# A minibinder against an archaeal RNA 2',3'-cyclic phosphodiesterase

The binder covers a stretch of β-strands and neighboring loops on an archaeal RNA 2',3'-cyclic phosphodiesterase, where aromatic side chains lie among arginines and lysines. All structures and binding outcomes here are computed, not measured.

Target: MRMFIAIDIGEREEIVDIEKKLEKIQGKIKLVEPWNVHLTLKFLGETEEELIPKIKEVMEKSVENVSPFSCSLIGIGAFPSMNYVRVIWMGLEDKGETKHIAQRLEEGLEVHGFKRERRKFTPHITIARVKSIKEKQEMKEFLQEHANTSFGKVDVNSIVLKKSELRKEGPVYETLVEVKL

Starting binder: GKEEEVKELKENGVFSDSEYKAVLELMKKYLSEKQLEKFLEKAIEHGFGKEHPYDNPDDLVMDAVDIANE

Modelled complex:
């Protein structure tokens, strides 16, 4: 089964409100259900269920001496560019806690055969996926307007191991393990 | 074959080495060779390797199917 480690963000008024604004943009835009919104810390890939206890142990070590902390939700961006939008994401800022946890996960999981990520860890939250945009200028104005908008703060009290399964409607997630801070 | 296109996607930075096995298995399952060729062309055209905020390979492959069906 495909697994990944994440921080669940969950349903928040600020996310619901910005997604309602996105819905008004003409096109085929698939909003991420607010209760499914999360920050990915580490992708594990196809992983045997037998490894779950080892992964949990690494997760516990990764948050050792990390107290519950707060993150700021700030800014909206697009991938790959404003001219060809596939993913709309919300930025997340903290005092380095998510990066620290991600680095410990990388180190601890390497012992169990999970390759290290070479790319810079840049925390972000996917809020929508785009199939098509009818009016590109409308989307560009939205992204420019919200490039630095504050969407409040989120308290981080746990990290989770999740299963991902791709269905016709998109990915479906299930929590396998929760490790509290 | 599909393996060659997936390797080229990796070389262009569309996903990382840690994601390679999962991306390969998913793209073999969900995309025809023609669909994968079309996605590769779009990914290069639009510079997917510069940034990649896909949360995981499932998200990437779902979007690859959508792009291939444009």
């Amino acid at each position: 089964m495909r697994m990944f480690i994440a921080i669940d963000i969950g349903e928040r008024e600020e996310i619901v409100d910005i997604e309602k604004k996105l819905e008004k943009i003409q096109g085929k835009i698939k909003l991420v259900e607010p209760w499914n919104v999360h920050l990915t810390l580490k992708f594990l890939g196809e992983t045997e269920e037998e490894l779950i206890p080892k992964i949990k142990e690494v997760m516990e070590k990764s948050v050792e001496n990390v107290s519950p902390f707060s993150c700021s939700l700030i800014g909206i961006g697009a991938f790959p560019s404003m001219n060809y939008v596939r993913v709309i994401w919300m930025g997340l800022e903290d005092k380095g806690e998510t990066k620290h946890i991600a680095q410990r996960l990388e180190e601890g999981l390497e012992v169990h055969g999970f390759k290290r990520e070479r790319r810079k860890f840049t925390p972000h939250i996917t809020i929508a996926r785009v199939k098509s945009i009818k009016e590109k200028q409308e989307m560009k104005e939205f992204l420019q307007e919200h490039a630095n908008t504050s969407f409040g703060k989120v308290d981080v009290n746990s990290i989770v191991l999740k299963k991902s399964e791709l269905r016709k409607e998109g990915p479906v997630y299930e929590t396998l393990v929760e490790v509290k801070l | 074959g599909k393996e060659e296109e997936v390797k080229e996607l990796k070389e262009n930075g569309v996903f990382s080495d840690s994601e390679y096995k999962a991306v390969l298995e998913l793209m073999k399952k969900y995309l025809s060779e023609k669909q994968l060729e079309k996605f590769l062309e779009k990914a290069i055209e639009h510079g997917f390797g510069k940034e990649h905020p896909y949360d995981n390979p499932d998200d990437l492959v779902m979007d690859a199917v959508d792009i291939a069906n444009e």

Each mutant is compared with the parent sequence, the best design up to that point.

## The central loop and helix 4

A quick pass on Y54A + I67F predicts much weaker binding. In the parent sequence, binder Tyr54 rests on target Phe79 and Val87, and binder Ile67 on target Arg86. The mutant has no reliable pose. Removing the tyrosine ring may leave a gap, or phenylalanine may crowd the arginine.

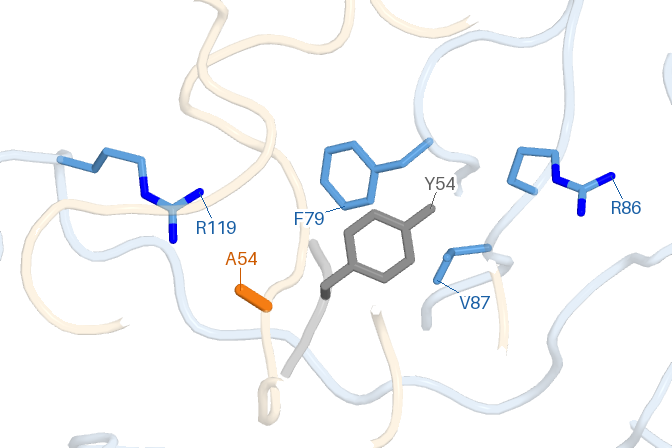
Y54A near target Phe79, Arg86, Val87 and Arg119, with the old side chain gray, the new one orange and target residues blue. Only one of the repeated predictions is pictured each time, with dashes for its possible hydrogen bonds; the text goes by what most predictions agree on, which may be fewer bonds.

My guess from the model is that P53N + D58K + D59R greatly weakens binding. Binder Pro53 normally touches target Phe79 and Val87, while binder Asp58 and Asp59 form salt bridges with target Arg2 and Arg129. No convincing complex emerges, plausibly because positive charges now face both arginines.

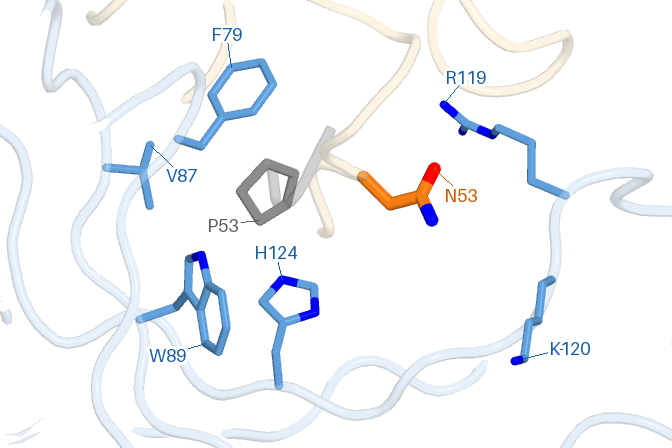
P53N laid onto the parent pose, near target Phe79, Val87, Trp89 and His124.

Here P53W + N56W + D59E sharply lowers predicted binding. The replacements alter Pro53, binder Asn56 against target Phe43, and the acid facing target Arg129. The model cannot place this mutant confidently. Glutamate keeps the charge, so added bulk or length is a possible cause.

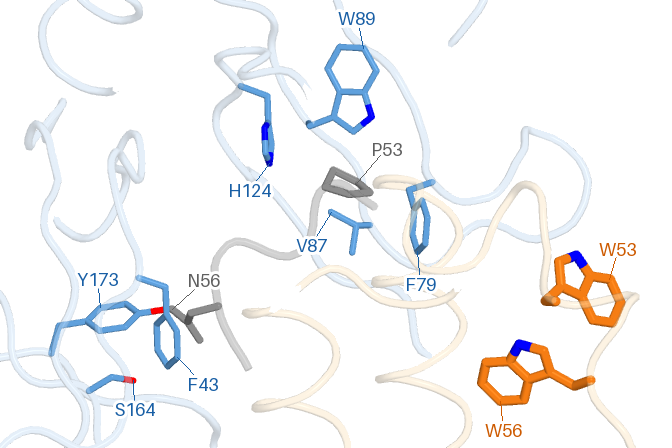
P53W + N56W laid onto the parent pose, near target Phe43, Phe79, Trp89 and His124.

On a quick pass, S16T + E51Q + M62R looks binding-neutral in the model. Binder Thr16 keeps serine's hydrogen bond to target Glu117, and Gln51 still touches target Phe79. Binder Arg62 gives up methionine's packing on target Leu166, Gly170 and Pro171 and approaches the like-charged target Arg129. That packing may be dispensable, or its loss offset. The parent sequence stays.

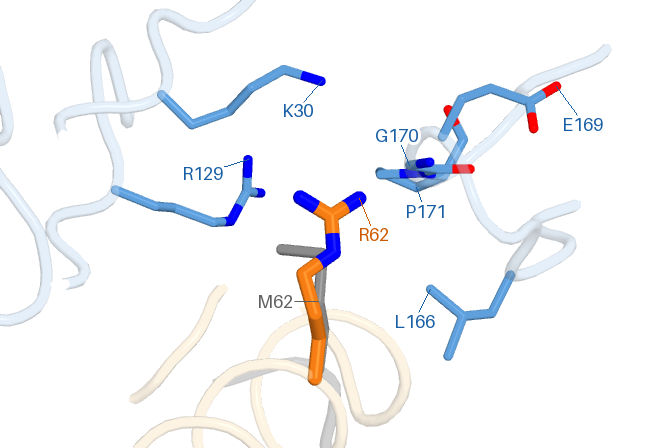
M62R near target Arg129, Leu166, Gly170 and Pro171.

My guess is that D58F + D63F weakens predicted binding severely. Binder Asp58 pairs with target Arg2 and hydrogen-bonds to Ser164, while binder Asp63 pairs with target Arg86. Phenylalanine can form neither kind of bond, which may explain why no dependable pose is found.

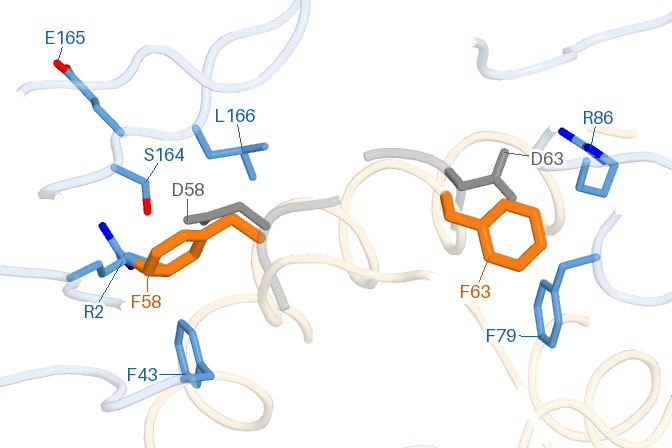
D58F + D63F near target Arg2, Arg86, Ser164 and Leu166.

## The flanking helices and the Arg119 side of the target

Here E19I + D66Q lowers modeled binding by a wide margin. Binder Gln66 touches target Lys131 as aspartate did, but Ile19 loses glutamate's salt bridge to target Arg119. The binder shifts, and its helix 2 loses packing on target Lys115, Phe43 and Arg2. The bridge may help hold that helix in place.

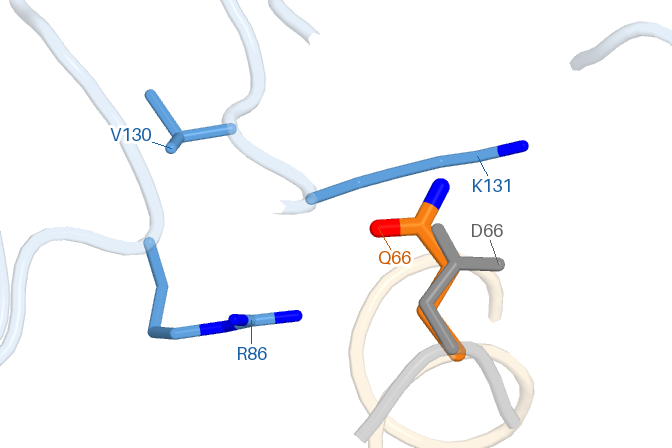
D66Q near target Arg86, Val130 and Lys131.

A quick pass on E5K + Q35E + K50P suggests stronger predicted binding. None of the old binder residues holds a steady target contact, nor do Lys5 and Glu35. Pro50, however, lies against target Arg119 and hydrogen-bonds to it through its backbone. Proline may stiffen the loop usefully, though its effect is not isolated. All three replacements enter the parent sequence.

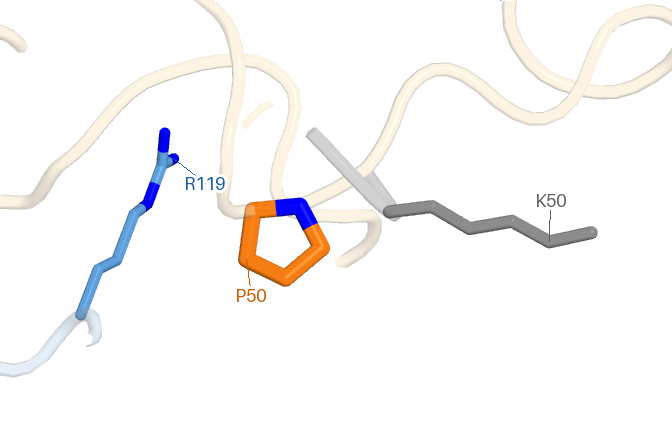
K50P beside target Arg119, with the old binder laid onto the new pose.

## The loop over target Phe79

My guess is that P53Y leaves predicted binding about unchanged. Binder Pro53 now nestles among target Phe79, Val87, Trp89 and His124, with backbone hydrogen bonds to His124 and Thr126. Tyrosine retains only Phe79, and binder Pro50 lets go of target Arg119. These losses do not explain the even result, although aromatic packing might compensate. Proline stays.

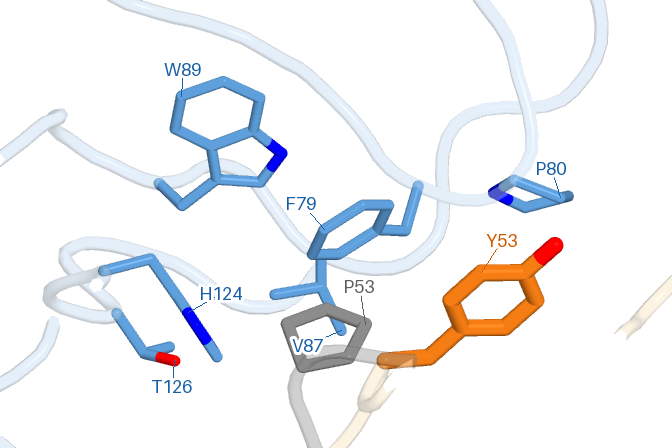
P53Y near target Phe79, Val87, Trp89, His124 and Thr126.

Here G49S raises predicted binding. Glycine and serine both only graze target Phe79, while binder Ser18 gains packing on target Glu117. The local contacts offer little explanation; serine may restrict a flexible loop. Ser49 joins the parent sequence.

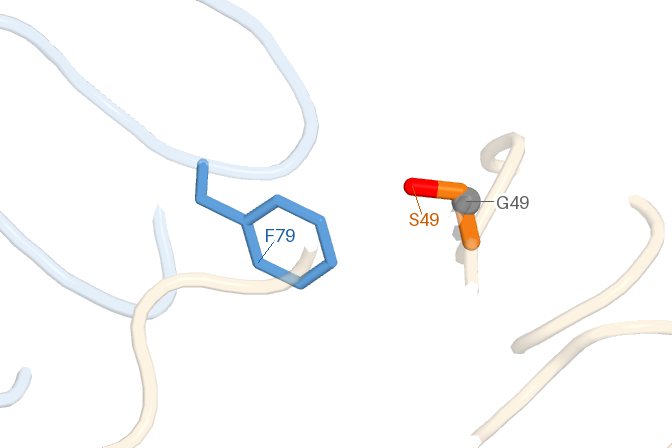
G49S beside target Phe79.

On a quick pass, P53R + E70Y seems to hurt modeled binding. Binder Arg53 keeps Phe79 but loses proline's other target contacts and meets the like-charged target Arg119. Binder Tyr70 trades glutamate's hydrogen bond to target Tyr84 and salt bridge to Arg86 for packing on Ser132. Other contacts come and go. Since P53Y tolerated similar losses, repulsion or the missing acid is the likelier cause.

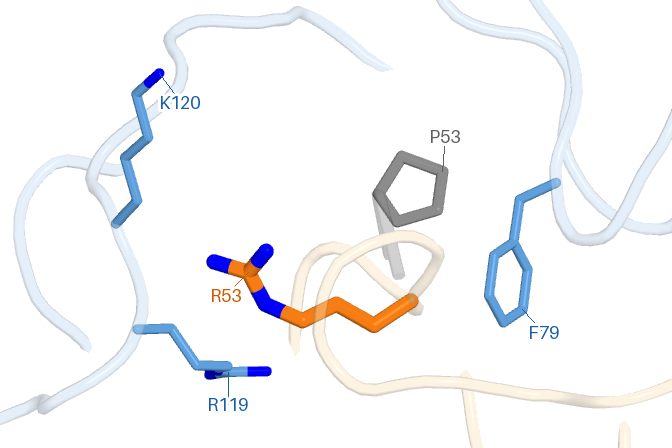
P53R near target Phe79, Arg119 and Lys120, with the old binder laid onto the new pose.

My guess is that L26G + E51Q strengthens predicted binding. Glycine removes binder Leu26's faint contact with target Arg2. Where Glu51 only brushed the target, Gln51 packs against Arg119 and hydrogen-bonds to the Lys120 backbone. Binder Asp55 gains a hydrogen bond to target Thr40, while binder Ser16 loses its bond to Glu117. E51Q also appeared in a neutral mutant, so any benefit may depend on its neighbors, including Pro50 and Ser49. Both replacements are carried forward.

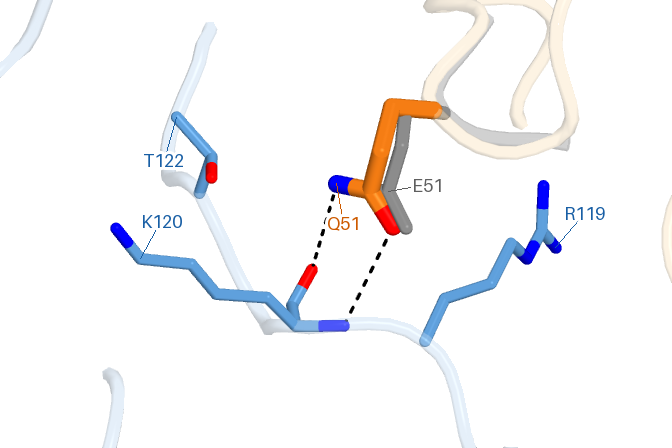
E51Q near target Arg119, Lys120 and Thr122.

## The binder's acids and the adjoining loop

Here D55E + D58N + E70L greatly lowers predicted binding. The binder shifts, and its Glu55 abandons aspartate's hydrogen bonds to target Thr40 and His124 for salt bridges with target Lys30 and Arg129. Binder Asn58 loses target Arg2, and Leu70 keeps only packing on target Tyr84. The new bridges apparently cannot replace the original polar network.

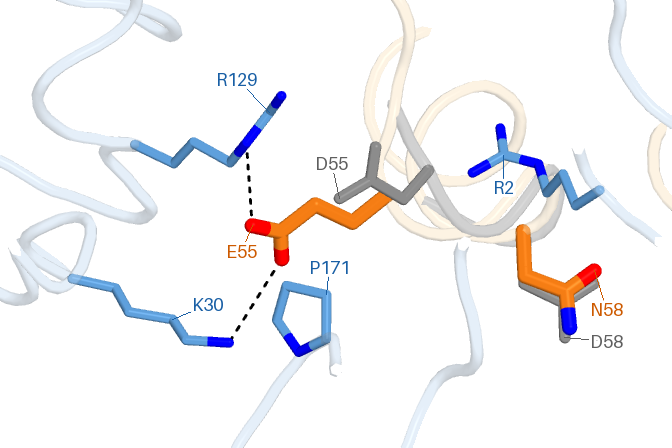
D55E + D58N near target Arg2, Lys30, Arg129 and Pro171, with the old binder laid onto the new pose.

A quick pass on P50F + D63E points to a large drop in predicted binding. Binder Phe50 still touches target Arg119 but lacks proline's backbone hydrogen bond, while Glu63 preserves the salt bridge to target Arg86. Binder Ser16, Phe48 and Asp55 lose contacts with target Arg119, Arg86 and His124, respectively. Retaining charge is not enough here, perhaps because the loop geometry changes.

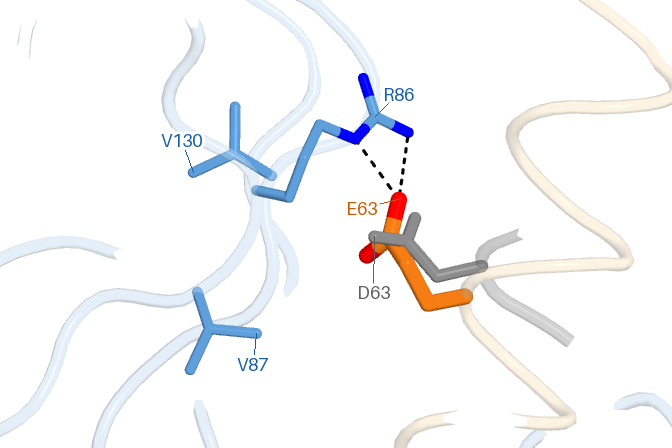
D63E near target Arg86, Val87 and Val130.

My guess is that D55Y + D58Y leaves modeled binding far weaker. Binder Tyr55 only skims target Arg86 and His124, losing aspartate's hydrogen bonds. Tyr58 lies on target Arg2 and Leu166 without the salt bridge. The pose shifts and several contacts with target Glu117 and Arg119 disappear, suggesting that large rings fit these polar sites poorly.

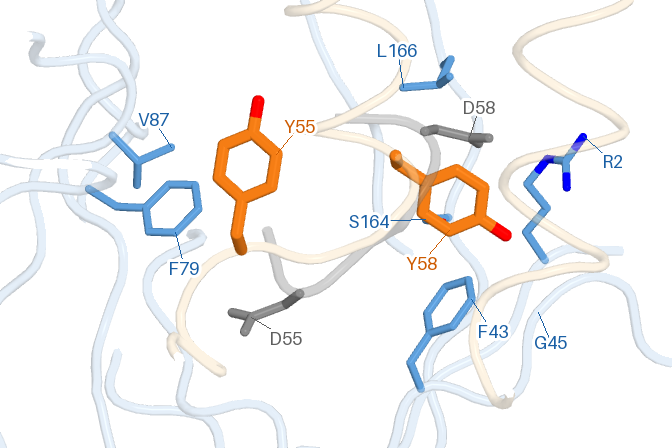
D55Y + D58Y near target Arg2, Phe43 and Leu166, with the old binder laid onto the new pose.

Here F48Y + S49A + D63Q lowers predicted binding steeply. Binder Tyr48 keeps phenylalanine's packing on target Phe79, Pro80 and Tyr84 but loses Arg86, and Ala49 no longer grazes Phe79. Binder Gln63 touches target Arg86 without a salt bridge. Despite some new contacts elsewhere, binder Pro50 and His52 lose their hydrogen bonds to target Arg119. Both lost charge and a disturbed loop could contribute.

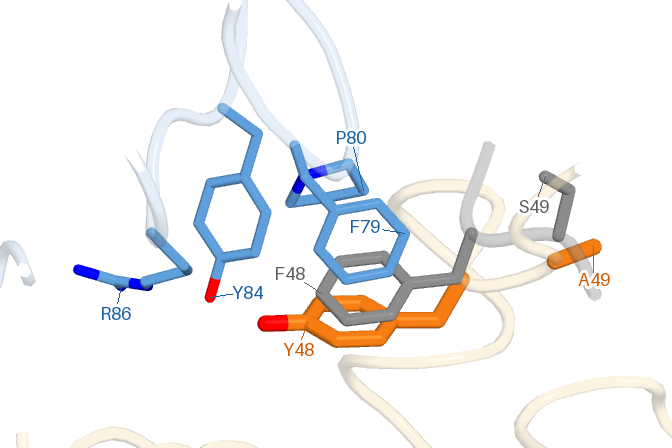
F48Y + S49A near target Phe79, Pro80, Tyr84 and Arg86.

## What this surface asks of a binder

The best design carries E5K + L26G + Q35E + G49S + K50P + E51Q. It has a confidently modeled interface and is predicted to bind far better than the start.

Final binder: GKEEKVKELKENGVFSDSEYKAVLEGMKKYLSEKELEKFLEKAIEHGFSPQHPYDNPDDLVMDAVDIANE

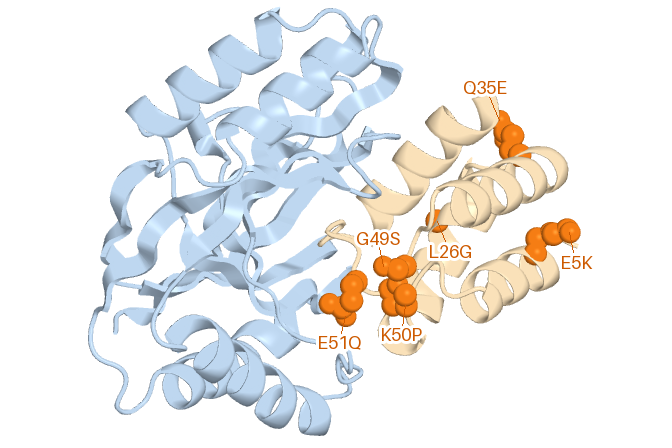
The final complex, with the target pale blue, the binder pale orange and side chains that differ from the start as orange spheres.

The predictions favor a nonpolar center ringed by acids. Binder Phe48, Pro53 and Tyr54 cover the patch around target Phe79, with tyrosine also tolerated at binder position 53. Binder Asp55 hydrogen-bonds to target Thr40 and His124. Binder Asp58 pairs with target Arg2, Asp59 with Arg129, Asp63 and Glu70 with Arg86, and Glu19 with Arg119. The favored loop has Ser49, Pro50 and Gln51, with the latter two lying against target Arg119.

The models disfavor mutants that swap these acids for basic, neutral or aromatic residues, lengthen the aspartates, or remove the Tyr54 ring. Those replacements all came in combinations, so their individual costs remain uncertain. The safest reading is to keep short acids facing the target's arginines and preserve the shape of the loop over Phe79.